# Mutations in an antibody Fv against PTS sugar transporter subunit IIB

The target is subunit IIB of a phosphotransferase system (PTS) sugar transporter from Pseudomonadota. All structures and binding outcomes here are computed, not measured.

Target sequence: MKKIFLCCAAGMSTSMVMNKMKQAAAAQGIAVDIIAVSMDDFERTLPNYDCCLLGPQIKYKFEEFNKKAAAVGKRVAVIDSMDYGMMRGDKILAAALALLDEPSLNK

Starting Fv: VH: QVQLVQSGAEVKKPGSSVKVSCKASGGTFTSRFIHWVRQAPGQGLEWIGRIDLEDGETNYNQKFKGRATITADKSTSTAYMELSSLRSEDTAVYYCARHGFGFMDILAYWGQGTLVTVSS VL: QIQLTQSPSSLSASVGDRVTITCSASSSISIVYWYQQKPGKAPKAWIYYTSNLESGVPSRFSGSGSGTDYTLTISSLQPEDFATYYCQQGDEDGYTFGGGTKVEIK

Modelled complex:
Amino acid sequence: MKKIFLCCAAGMSTSMVMNKMKQAAAAQGIAVDIIAVSMDDFERTLPNYDCCLLGPQIKYKFEEFNKKAAAVGKRVAVIDSMDYGMMRGDKILAAALALLDEPSLNK
Amino acid sequence: QVQLVQSGAEVKKPGSSVKVSCKASGGTFTSRFIHWVRQAPGQGLEWIGRIDLEDGETNYNQKFKGRATITADKSTSTAYMELSSLRSEDTAVYYCARHGFGFMDILAYWGQGTLVTVSS
Amino acid sequence: QIQLTQSPSSLSASVGDRVTITCSASSSISIVYWYQQKPGKAPKAWIYYTSNLESGVPSRFSGSGSGTDYTLTISSLQPEDFATYYCQQGDEDGYTFGGGTKVEIK
């Protein structure tokens, strides 16, 4: 089972994007665990999840968070701004799954 | 080596259409988007739109909605941009471009550009 | 849709001068990107996430800013820095570029 967490700025509604991703996973018969947390919870959430997707409003955090995740063999990516704005949970989910399937980090 | 190779220059009459191609080759990408950007002579850069090569979905600059059509052939890694109802102000160099890594918004790889000249 | 206004539109400076180019957004944004373009060539990615230099970009270049106001600075202008510089942002409506700043060497 793949475990994905969304990390966004405080006060943002990430529940709609998370719910759209869960709906897409259910429609495709894919077993995933998806949660949304604030960026202050990044470090405490990372150990229990396979990858992190950053909301586009906090994409300036990418270099910092990716360095922390890479140190423990995990991946971070920024959610595409257009897909996020349209709540394309199906495309955001597909991007997360593709991130986990890249062979260069599984060596 | 990442390469974006575009079709050759075109001369068109007002009211006609043009279709520019962009073939992506080389390297391994996680990014699946190809963007189109134009630049009129002596002018700045203008984003036209993009296509997702995996599922064919497009996003357009509102200015070009209804005139620009972006398509792709996933099997050849080739994108196309068609602009209809051409006017003289559509004279420009048309570029395709891609992201350098995954989900970053910066366009790191650019085609050589295709000059489209619209004149009577 | 967010508009980016660059100033100045052009400038002339001597080798060794400090040059600052500004990019102002019509409303608050979180980051900008910068491109360098030389005549007859495609733009090159230059600075990403406001302040990070692309590979191969000389350390005399820097970027900074937040909110609506962003800058690109060249600490000691060199002959090869003759180019036009563009800022760019991306949001749910797509990408927007500034109008460009042409840097000419005296």

The prefixes H: and L: mark the binder's heavy and light chains, and residues without a prefix belong to the target. Numbering is sequential along each chain and follows no antibody scheme.

In the starting design, CDR-H2 faces a patch of mixed charge. H:Arg50 forms salt bridges with Asp80 and Asp83, H:Asp52 pairs with Lys91, and H:Glu57 pairs with both Arg88 and Lys91. H:Trp47, H:Arg50, H:Asn59 and L:Tyr95 gather around Met82, while H:Phe33 rests on Asp80.

From CDR-H3, H:Phe103 covers Ala77, Val78 and Ala95, and H:Asp105 pairs with Lys59. The light chain meets the helix spanning Lys59 to Glu63 through L:Ile31, L:Tyr48 and L:Tyr49. This Fv is the first parent sequence, and each design is compared with the parent sequence from which it is made.

## 1. L:I31F

L:I31F is predicted to impair binding. In the parent sequence, this CDR-L1 isoleucine lies against Lys59 and Tyr60, but the phenylalanine variant has no reliable bound pose. The longer, rigid ring may fit poorly in a space that suits a compact branched side chain. Isoleucine stays.

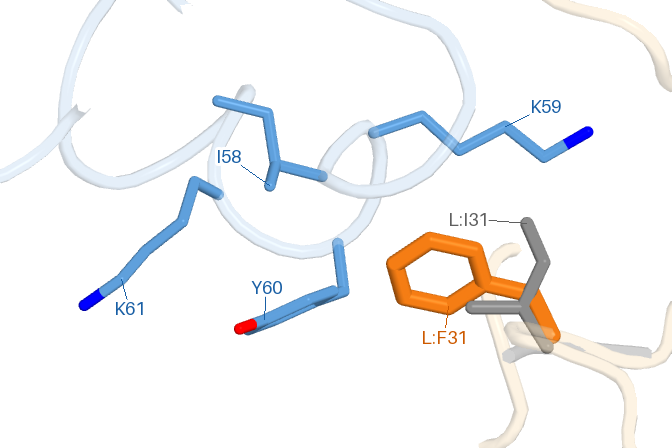
L:I31F is overlaid on the parent pose near target Lys59 and Tyr60, with the old side chain gray, the new one orange and target residues blue. Dashes in these pictures mark polar contacts in a single prediction; the text counts only contacts that most of the models share.

## 2. H:R50F

The predicted effect of H:R50F is strongly negative. The CDR-H2 arginine bridges Asp80 and Asp83 and leans on Met82, although it also sits near the positive Lys91. With phenylalanine, the Fv cannot be placed with confidence. A ring could in principle touch methionine, but it offers no charge to the two carboxylates, which is the likely cost. The mutation is dropped.

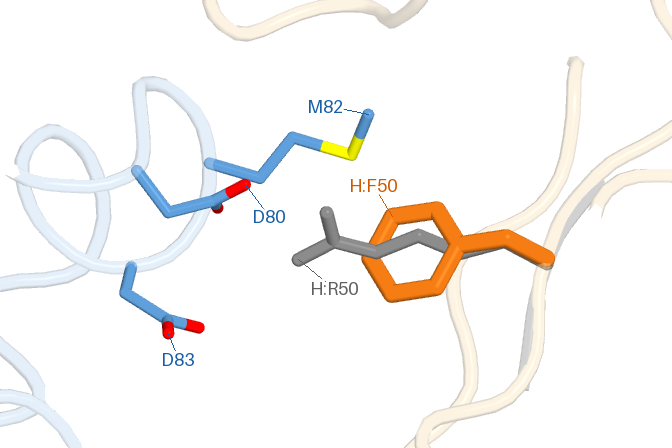
H:R50F is laid onto the parent pose beside target Asp80, Met82 and Asp83.

## 3. L:Y95A

L:Y95A is expected to hurt badly. The CDR-L3 tyrosine forms one side of the enclosure around Met82, and the alanine variant yields no dependable complex. Aromatic rings pack well against methionine's polarizable sulfur, and a lone methyl group probably leaves that side open. The parent sequence keeps its tyrosine.

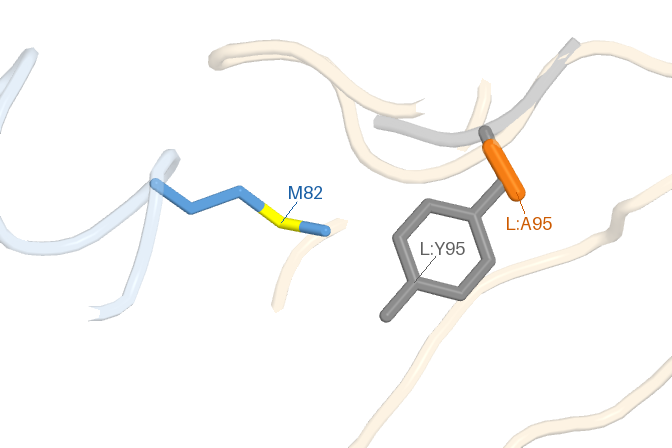
L:Y95A is superimposed on the parent pose next to target Met82.

## 4. H:R50W

H:R50W is predicted to be highly deleterious. Where arginine engages Asp80, Asp83 and Met82, tryptophan gives no trustworthy pose to inspect. Two different aromatics now fare similarly, suggesting that bulk cannot replace a positive charge between these aspartates. Arginine is retained.

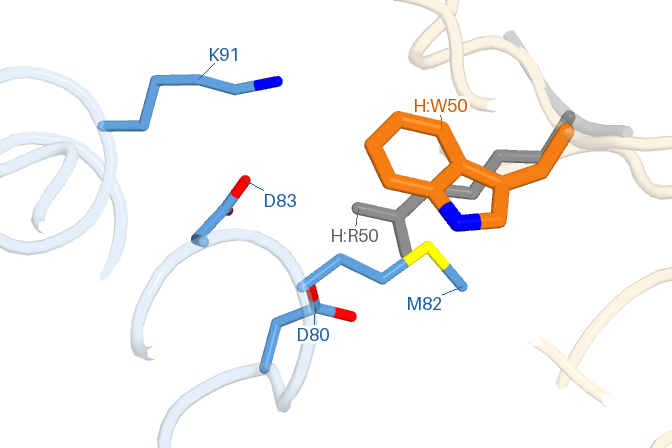
H:R50W is overlaid on the parent pose among target Asp80, Met82, Asp83 and Lys91.

## 5. L:S30R

For L:S30R, the predicted effect is negative. The CDR-L1 serine only grazes Pro56, Gln57 and Lys59, and the arginine variant's placement is uncertain. A long cationic side chain could crowd this edge or repel Lys59, though neither explanation can be checked without a firm pose. Serine remains.

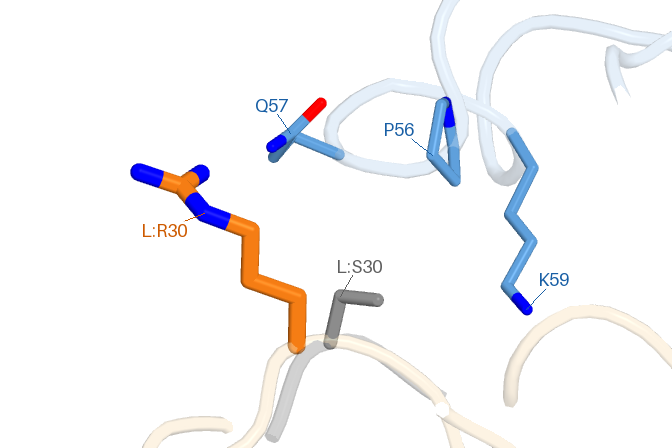
L:S30R is shown with target Pro56, Gln57 and Lys59.

## 6. H:N59D

H:N59D is predicted to improve binding. The CDR-H2 asparagine rests against Met82. Aspartate, nearly identical in shape, keeps that contact and adds a salt bridge to Arg88. Nearby, H:Glu57 gains packing against Arg88, while L:Tyr49 loses its contact with Lys59.

The new carboxylate lies close to Asp83, and Arg88 is now close to H:Arg50, but the added salt bridge appears to outweigh these like-charge approaches. This design becomes the parent sequence.

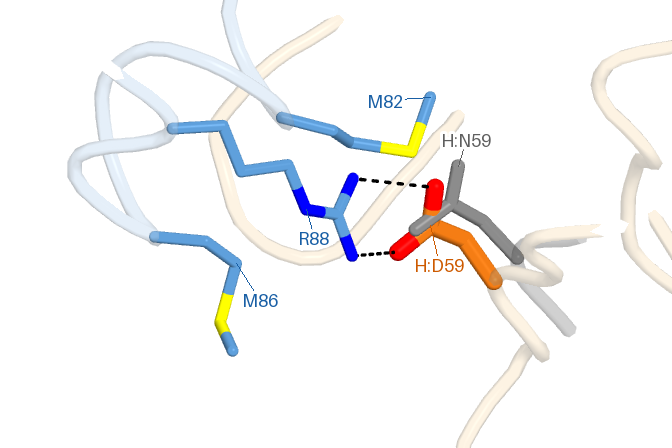
H:N59D appears beside target Met82, Met86 and Arg88.

## 7. H:E57Y

H:E57Y is expected to hurt. Glutamate forms salt bridges with Arg88 and Lys91, whereas tyrosine lies against both and hydrogen-bonds to Arg88. Elsewhere, H:Phe29 reaches Glu102, H:Phe101 reaches Leu99 and H:Asp105 bonds to Ser81, but the backbone of L:Gly90 loses its hydrogen bond to Lys59. Charge pairing seems to be worth more at this basic patch than the added packing, and glutamate stays.

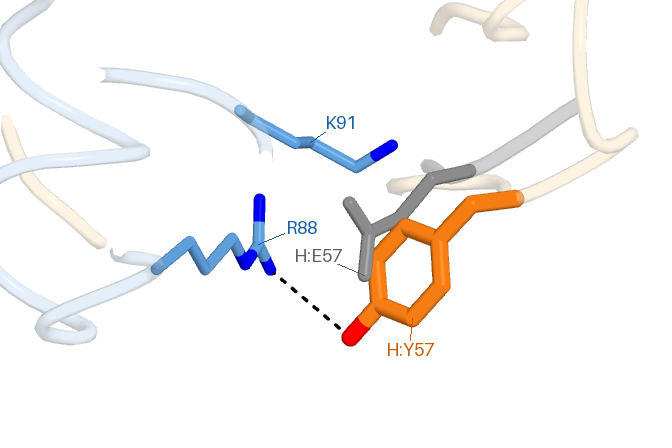
H:E57Y is drawn with target Arg88 and Lys91.

## 8. H:G100D

H:G100D is predicted to be roughly neutral. Neither glycine nor aspartate makes a lasting target contact from this CDR-H3 position, which may be why the new charge matters little. H:Phe103 picks up a contact with Lys107 without evident benefit. The parent sequence is unchanged.

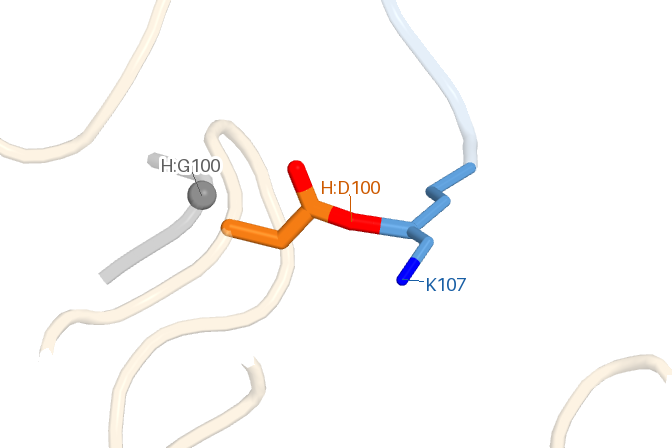
H:G100D is shown with target Lys107.

## 9. H:T30K/H:F103M/L:D91T

Together, H:T30K/H:F103M/L:D91T are predicted to impair binding severely. H:Phe103 covers Ala77, Val78 and Ala95, while methionine merely brushes Val78. H:Lys30 just reaches Glu102, where threonine has no stable contact. L:Thr91 keeps only the Met82 part of aspartate's faint contact with Ser81 and Met82, and L:Ile31 comes away from Tyr60.

Uncovering the hydrophobic patch is a plausible cost, but the three mutations cannot be judged separately here. None is carried forward.

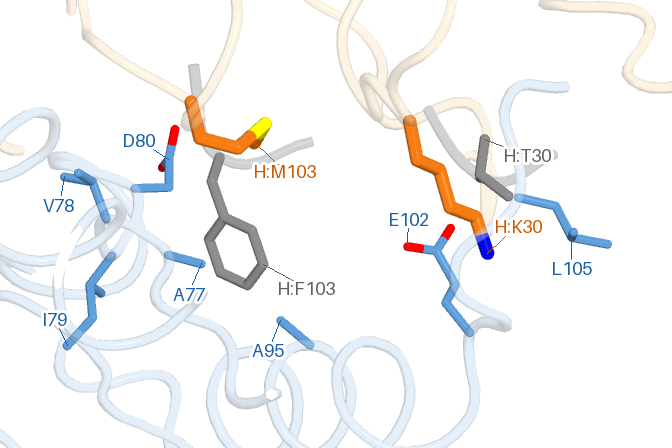
H:F103M and H:T30K are shown with target residues including Ala77, Val78, Ala95 and Glu102.

## 10. H:F101E

H:F101E has a strongly negative predicted effect. In the parent sequence, this CDR-H3 phenylalanine lies on Leu105 and Lys107 in the target's C-terminal tail. The glutamate variant settles into no convincing pose. A carboxylate may be unwelcome beside leucine and the tail's acidic residues, so the result need not mean that the ring itself is required. Glutamate is not adopted.

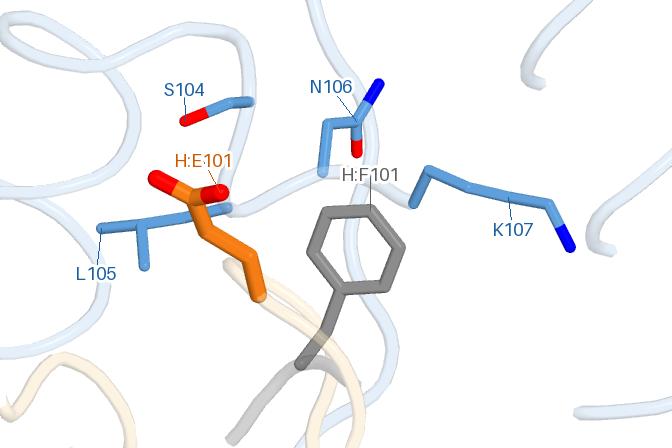
H:F101E is laid onto the parent pose by target Ser104, Leu105, Asn106 and Lys107.

## 11. H:E57K/H:D105R/L:D91S

The combination H:E57K/H:D105R/L:D91S is expected to hurt greatly. In the parent sequence, H:Glu57 pairs with Arg88 and Lys91, H:Asp105 pairs with Lys59 while lying near Asp80, and L:Asp91 skims Ser81 and Met82. The variant cannot be positioned reliably. Two charge reversals opposite basic residues would be expected to cause repulsion, although each mutation's share is unknown. All three are discarded.

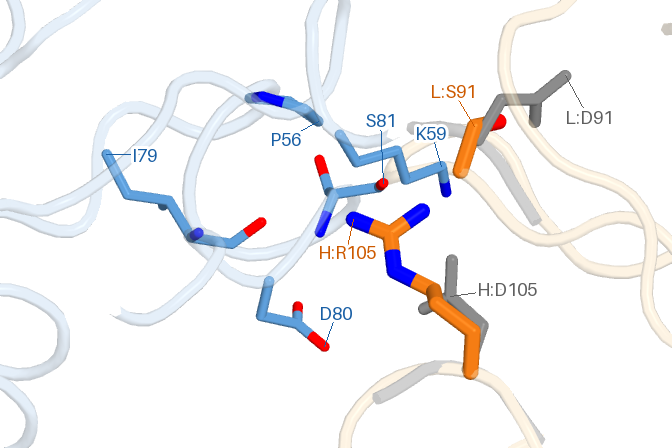
H:D105R and L:D91S are overlaid on the parent pose near target Lys59, Asp80 and Ser81.

## 12. H:F101Y

H:F101Y is predicted to be deleterious. Tyrosine keeps phenylalanine's contact with Leu105 and trades Lys107 for Leu99, while H:Asp55 comes close to the like-charged Asp90. As with glutamate, a polar group may be poorly suited to this spot, but the contacts offer no clear explanation. The parent sequence stands.

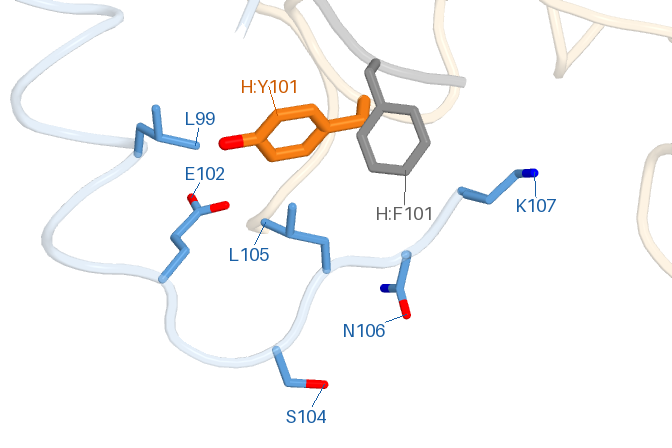
H:F101Y appears with target residues including Leu99, Leu105 and Lys107.

## 13. L:D91Q

L:D91Q is predicted to impair binding sharply. Aspartate and glutamine both make only glancing contact with Ser81 and Met82, so the local contacts do not explain the size of the effect. Farther away, H:Glu57 loses its packing and salt bridge with Arg88, while L:Tyr33 and L:Tyr49 gain contacts with Lys59. The aspartate may help set the shape of CDR-L3 or the surrounding electrostatics, and it is kept.

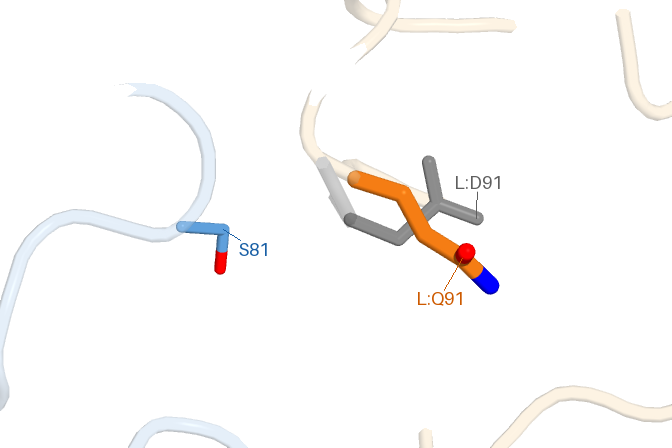
L:D91Q is shown next to target Ser81.

## 14. H:F33Y

The predicted effect of H:F33Y is positive. In the current parent sequence, this CDR-H1 phenylalanine only lightly touches Asp80, Asp83 and Lys91. Tyrosine packs against Asp83 and hydrogen-bonds to both Asp83 and Arg88, so its hydroxyl appears to tie a loosely engaged ring into the charged patch.

H:Glu57 also gains packing with Lys91 and L:Tyr49 with Val78, although H:Asp55 approaches Asp90. This design, carrying H:N59D as well, is the new parent sequence.

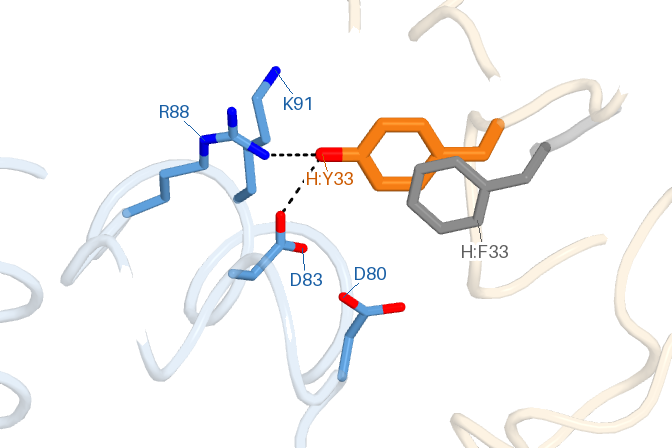
H:F33Y is drawn among target Asp80, Asp83, Arg88 and Lys91.

## 15. L:Y48E/L:Y49R/L:G94V

L:Y48E/L:Y49R/L:G94V is predicted to be strongly deleterious. L:Glu48 loses tyrosine's marginal contact with Phe62. L:Arg49 still lies on Phe62 but gives up Val78, and L:Val94, like glycine, scarcely reaches Met82. The salt bridge from H:Glu57 to Arg88 also disappears. Poorer hydrophobic coverage and the lost charge pair may both contribute, but no single mutation can be blamed. The set is dropped.

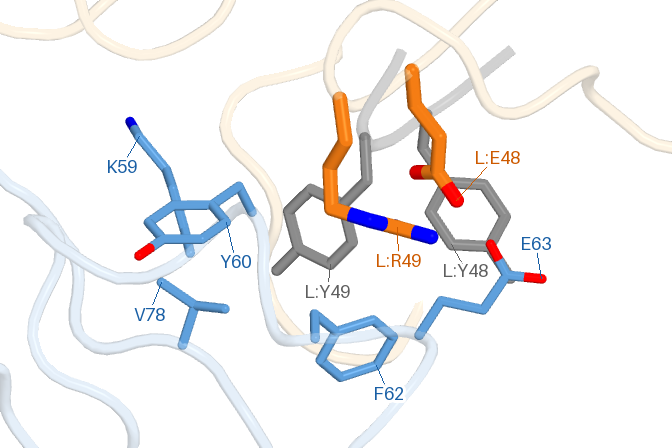
L:Y49R and L:Y48E are shown with target Lys59, Tyr60, Phe62, Glu63 and Val78.

## 16. H:Y33E

H:Y33E is expected to hurt severely. Tyrosine's packing against Asp83 and its hydrogen bonds to Asp83 and Arg88 give way to a carboxylate close to Asp83. Taken together, the three residues seen here suggest a preference for an uncharged group that can both donate and accept hydrogen bonds. Tyrosine stays.

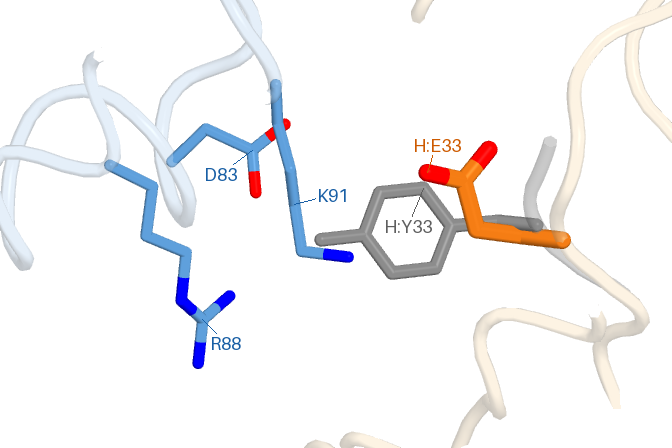
H:Y33E appears beside target Asp83, Arg88 and Lys91.

## 17. H:F101G/L:Y48R/L:G90D

H:F101G/L:Y48R/L:G90D is predicted to be beneficial. In CDR-L3, L:Asp90 keeps glycine's backbone hydrogen bond to Lys59 and adds a salt bridge to that lysine and a hydrogen bond to Ser81. L:Arg48 has no persistent target contact, where tyrosine grazes Phe62. H:Phe101 rests on Glu102 in the current parent sequence. Glycine hardly touches it, and H:Phe29 now lies against Asp101, Glu102 and Pro103.

The bonds from L:Asp90 are a plausible source of the gain, and glycine may let the loops settle differently against the tail, but no design isolates either effect. All three mutations are carried forward.

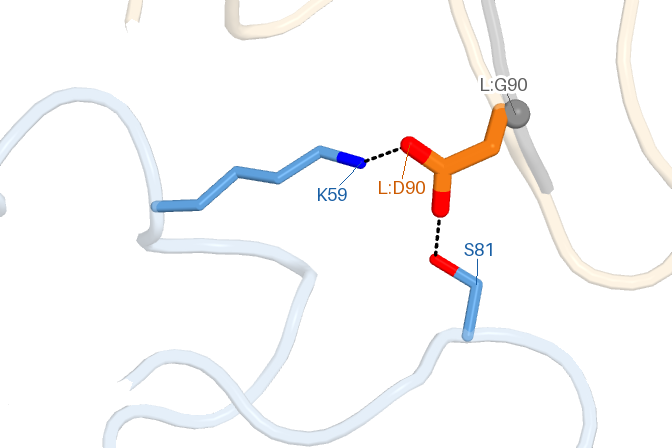
L:G90D is shown with target Lys59 and Ser81.

## The best design

Design 17 is the best overall, differing from the start by H:F33Y/H:N59D/H:F101G/L:Y48R/L:G90D. It is predicted to bind far better than the starting Fv, and its interface is modelled with confidence.

Final Fv: VH: QVQLVQSGAEVKKPGSSVKVSCKASGGTFTSRYIHWVRQAPGQGLEWIGRIDLEDGETDYNQKFKGRATITADKSTSTAYMELSSLRSEDTAVYYCARHGGGFMDILAYWGQGTLVTVSS VL: QIQLTQSPSSLSASVGDRVTITCSASSSISIVYWYQQKPGKAPKAWIRYTSNLESGVPSRFSGSGSGTDYTLTISSLQPEDFATYYCQQDDEDGYTFGGGTKVEIK

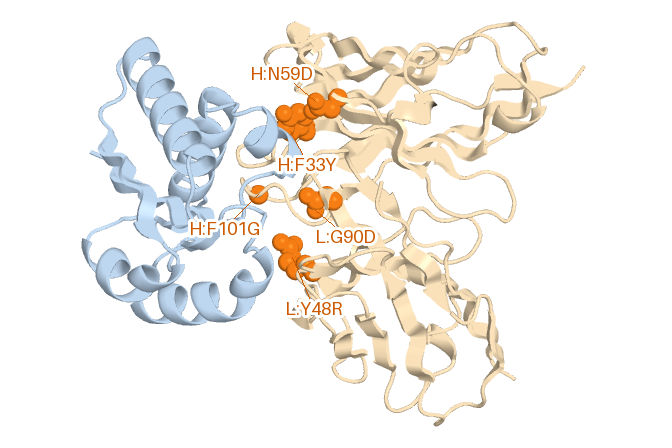
The whole final complex is shown with the target pale blue, the binder pale orange and the side chains that differ from the start as orange spheres.

## What this target wants from a binder

The predictions favor closely matched charges across Asp80, Asp83, Arg88 and Lys91. H:Arg50 supplies the cation for the two aspartates, while H:Asp52, H:Asp55, H:Glu57 and H:Asp59 supply acids for the basic pair. H:Tyr33 links Asp83 and Arg88 through a neutral hydroxyl. At Lys59 and Ser81, the best design offers another short acid, L:Asp90, though its support comes only from a combined change.

They also favor covering the nonpolar surfaces. Met82 sits against the rings of L:Tyr95 and H:Trp47, Phe62 and Val78 against L:Tyr49, and Ala77 and Leu99 against H:Phe103. Beside Lys59 and Tyr60, the compact L:Ser30 and L:Ile31 are preferred to the larger residues tried.

The predictions disfavor aromatics in place of H:Arg50 or H:Glu57, truncation of L:Tyr95, and an acid in place of H:Tyr33. Heavy-chain position 101 accepts glycine in combination but fares poorly with glutamate or tyrosine. Every design that replaces L:Asp91 is predicted to bind much worse, so a residue with little direct contact is not necessarily free to change.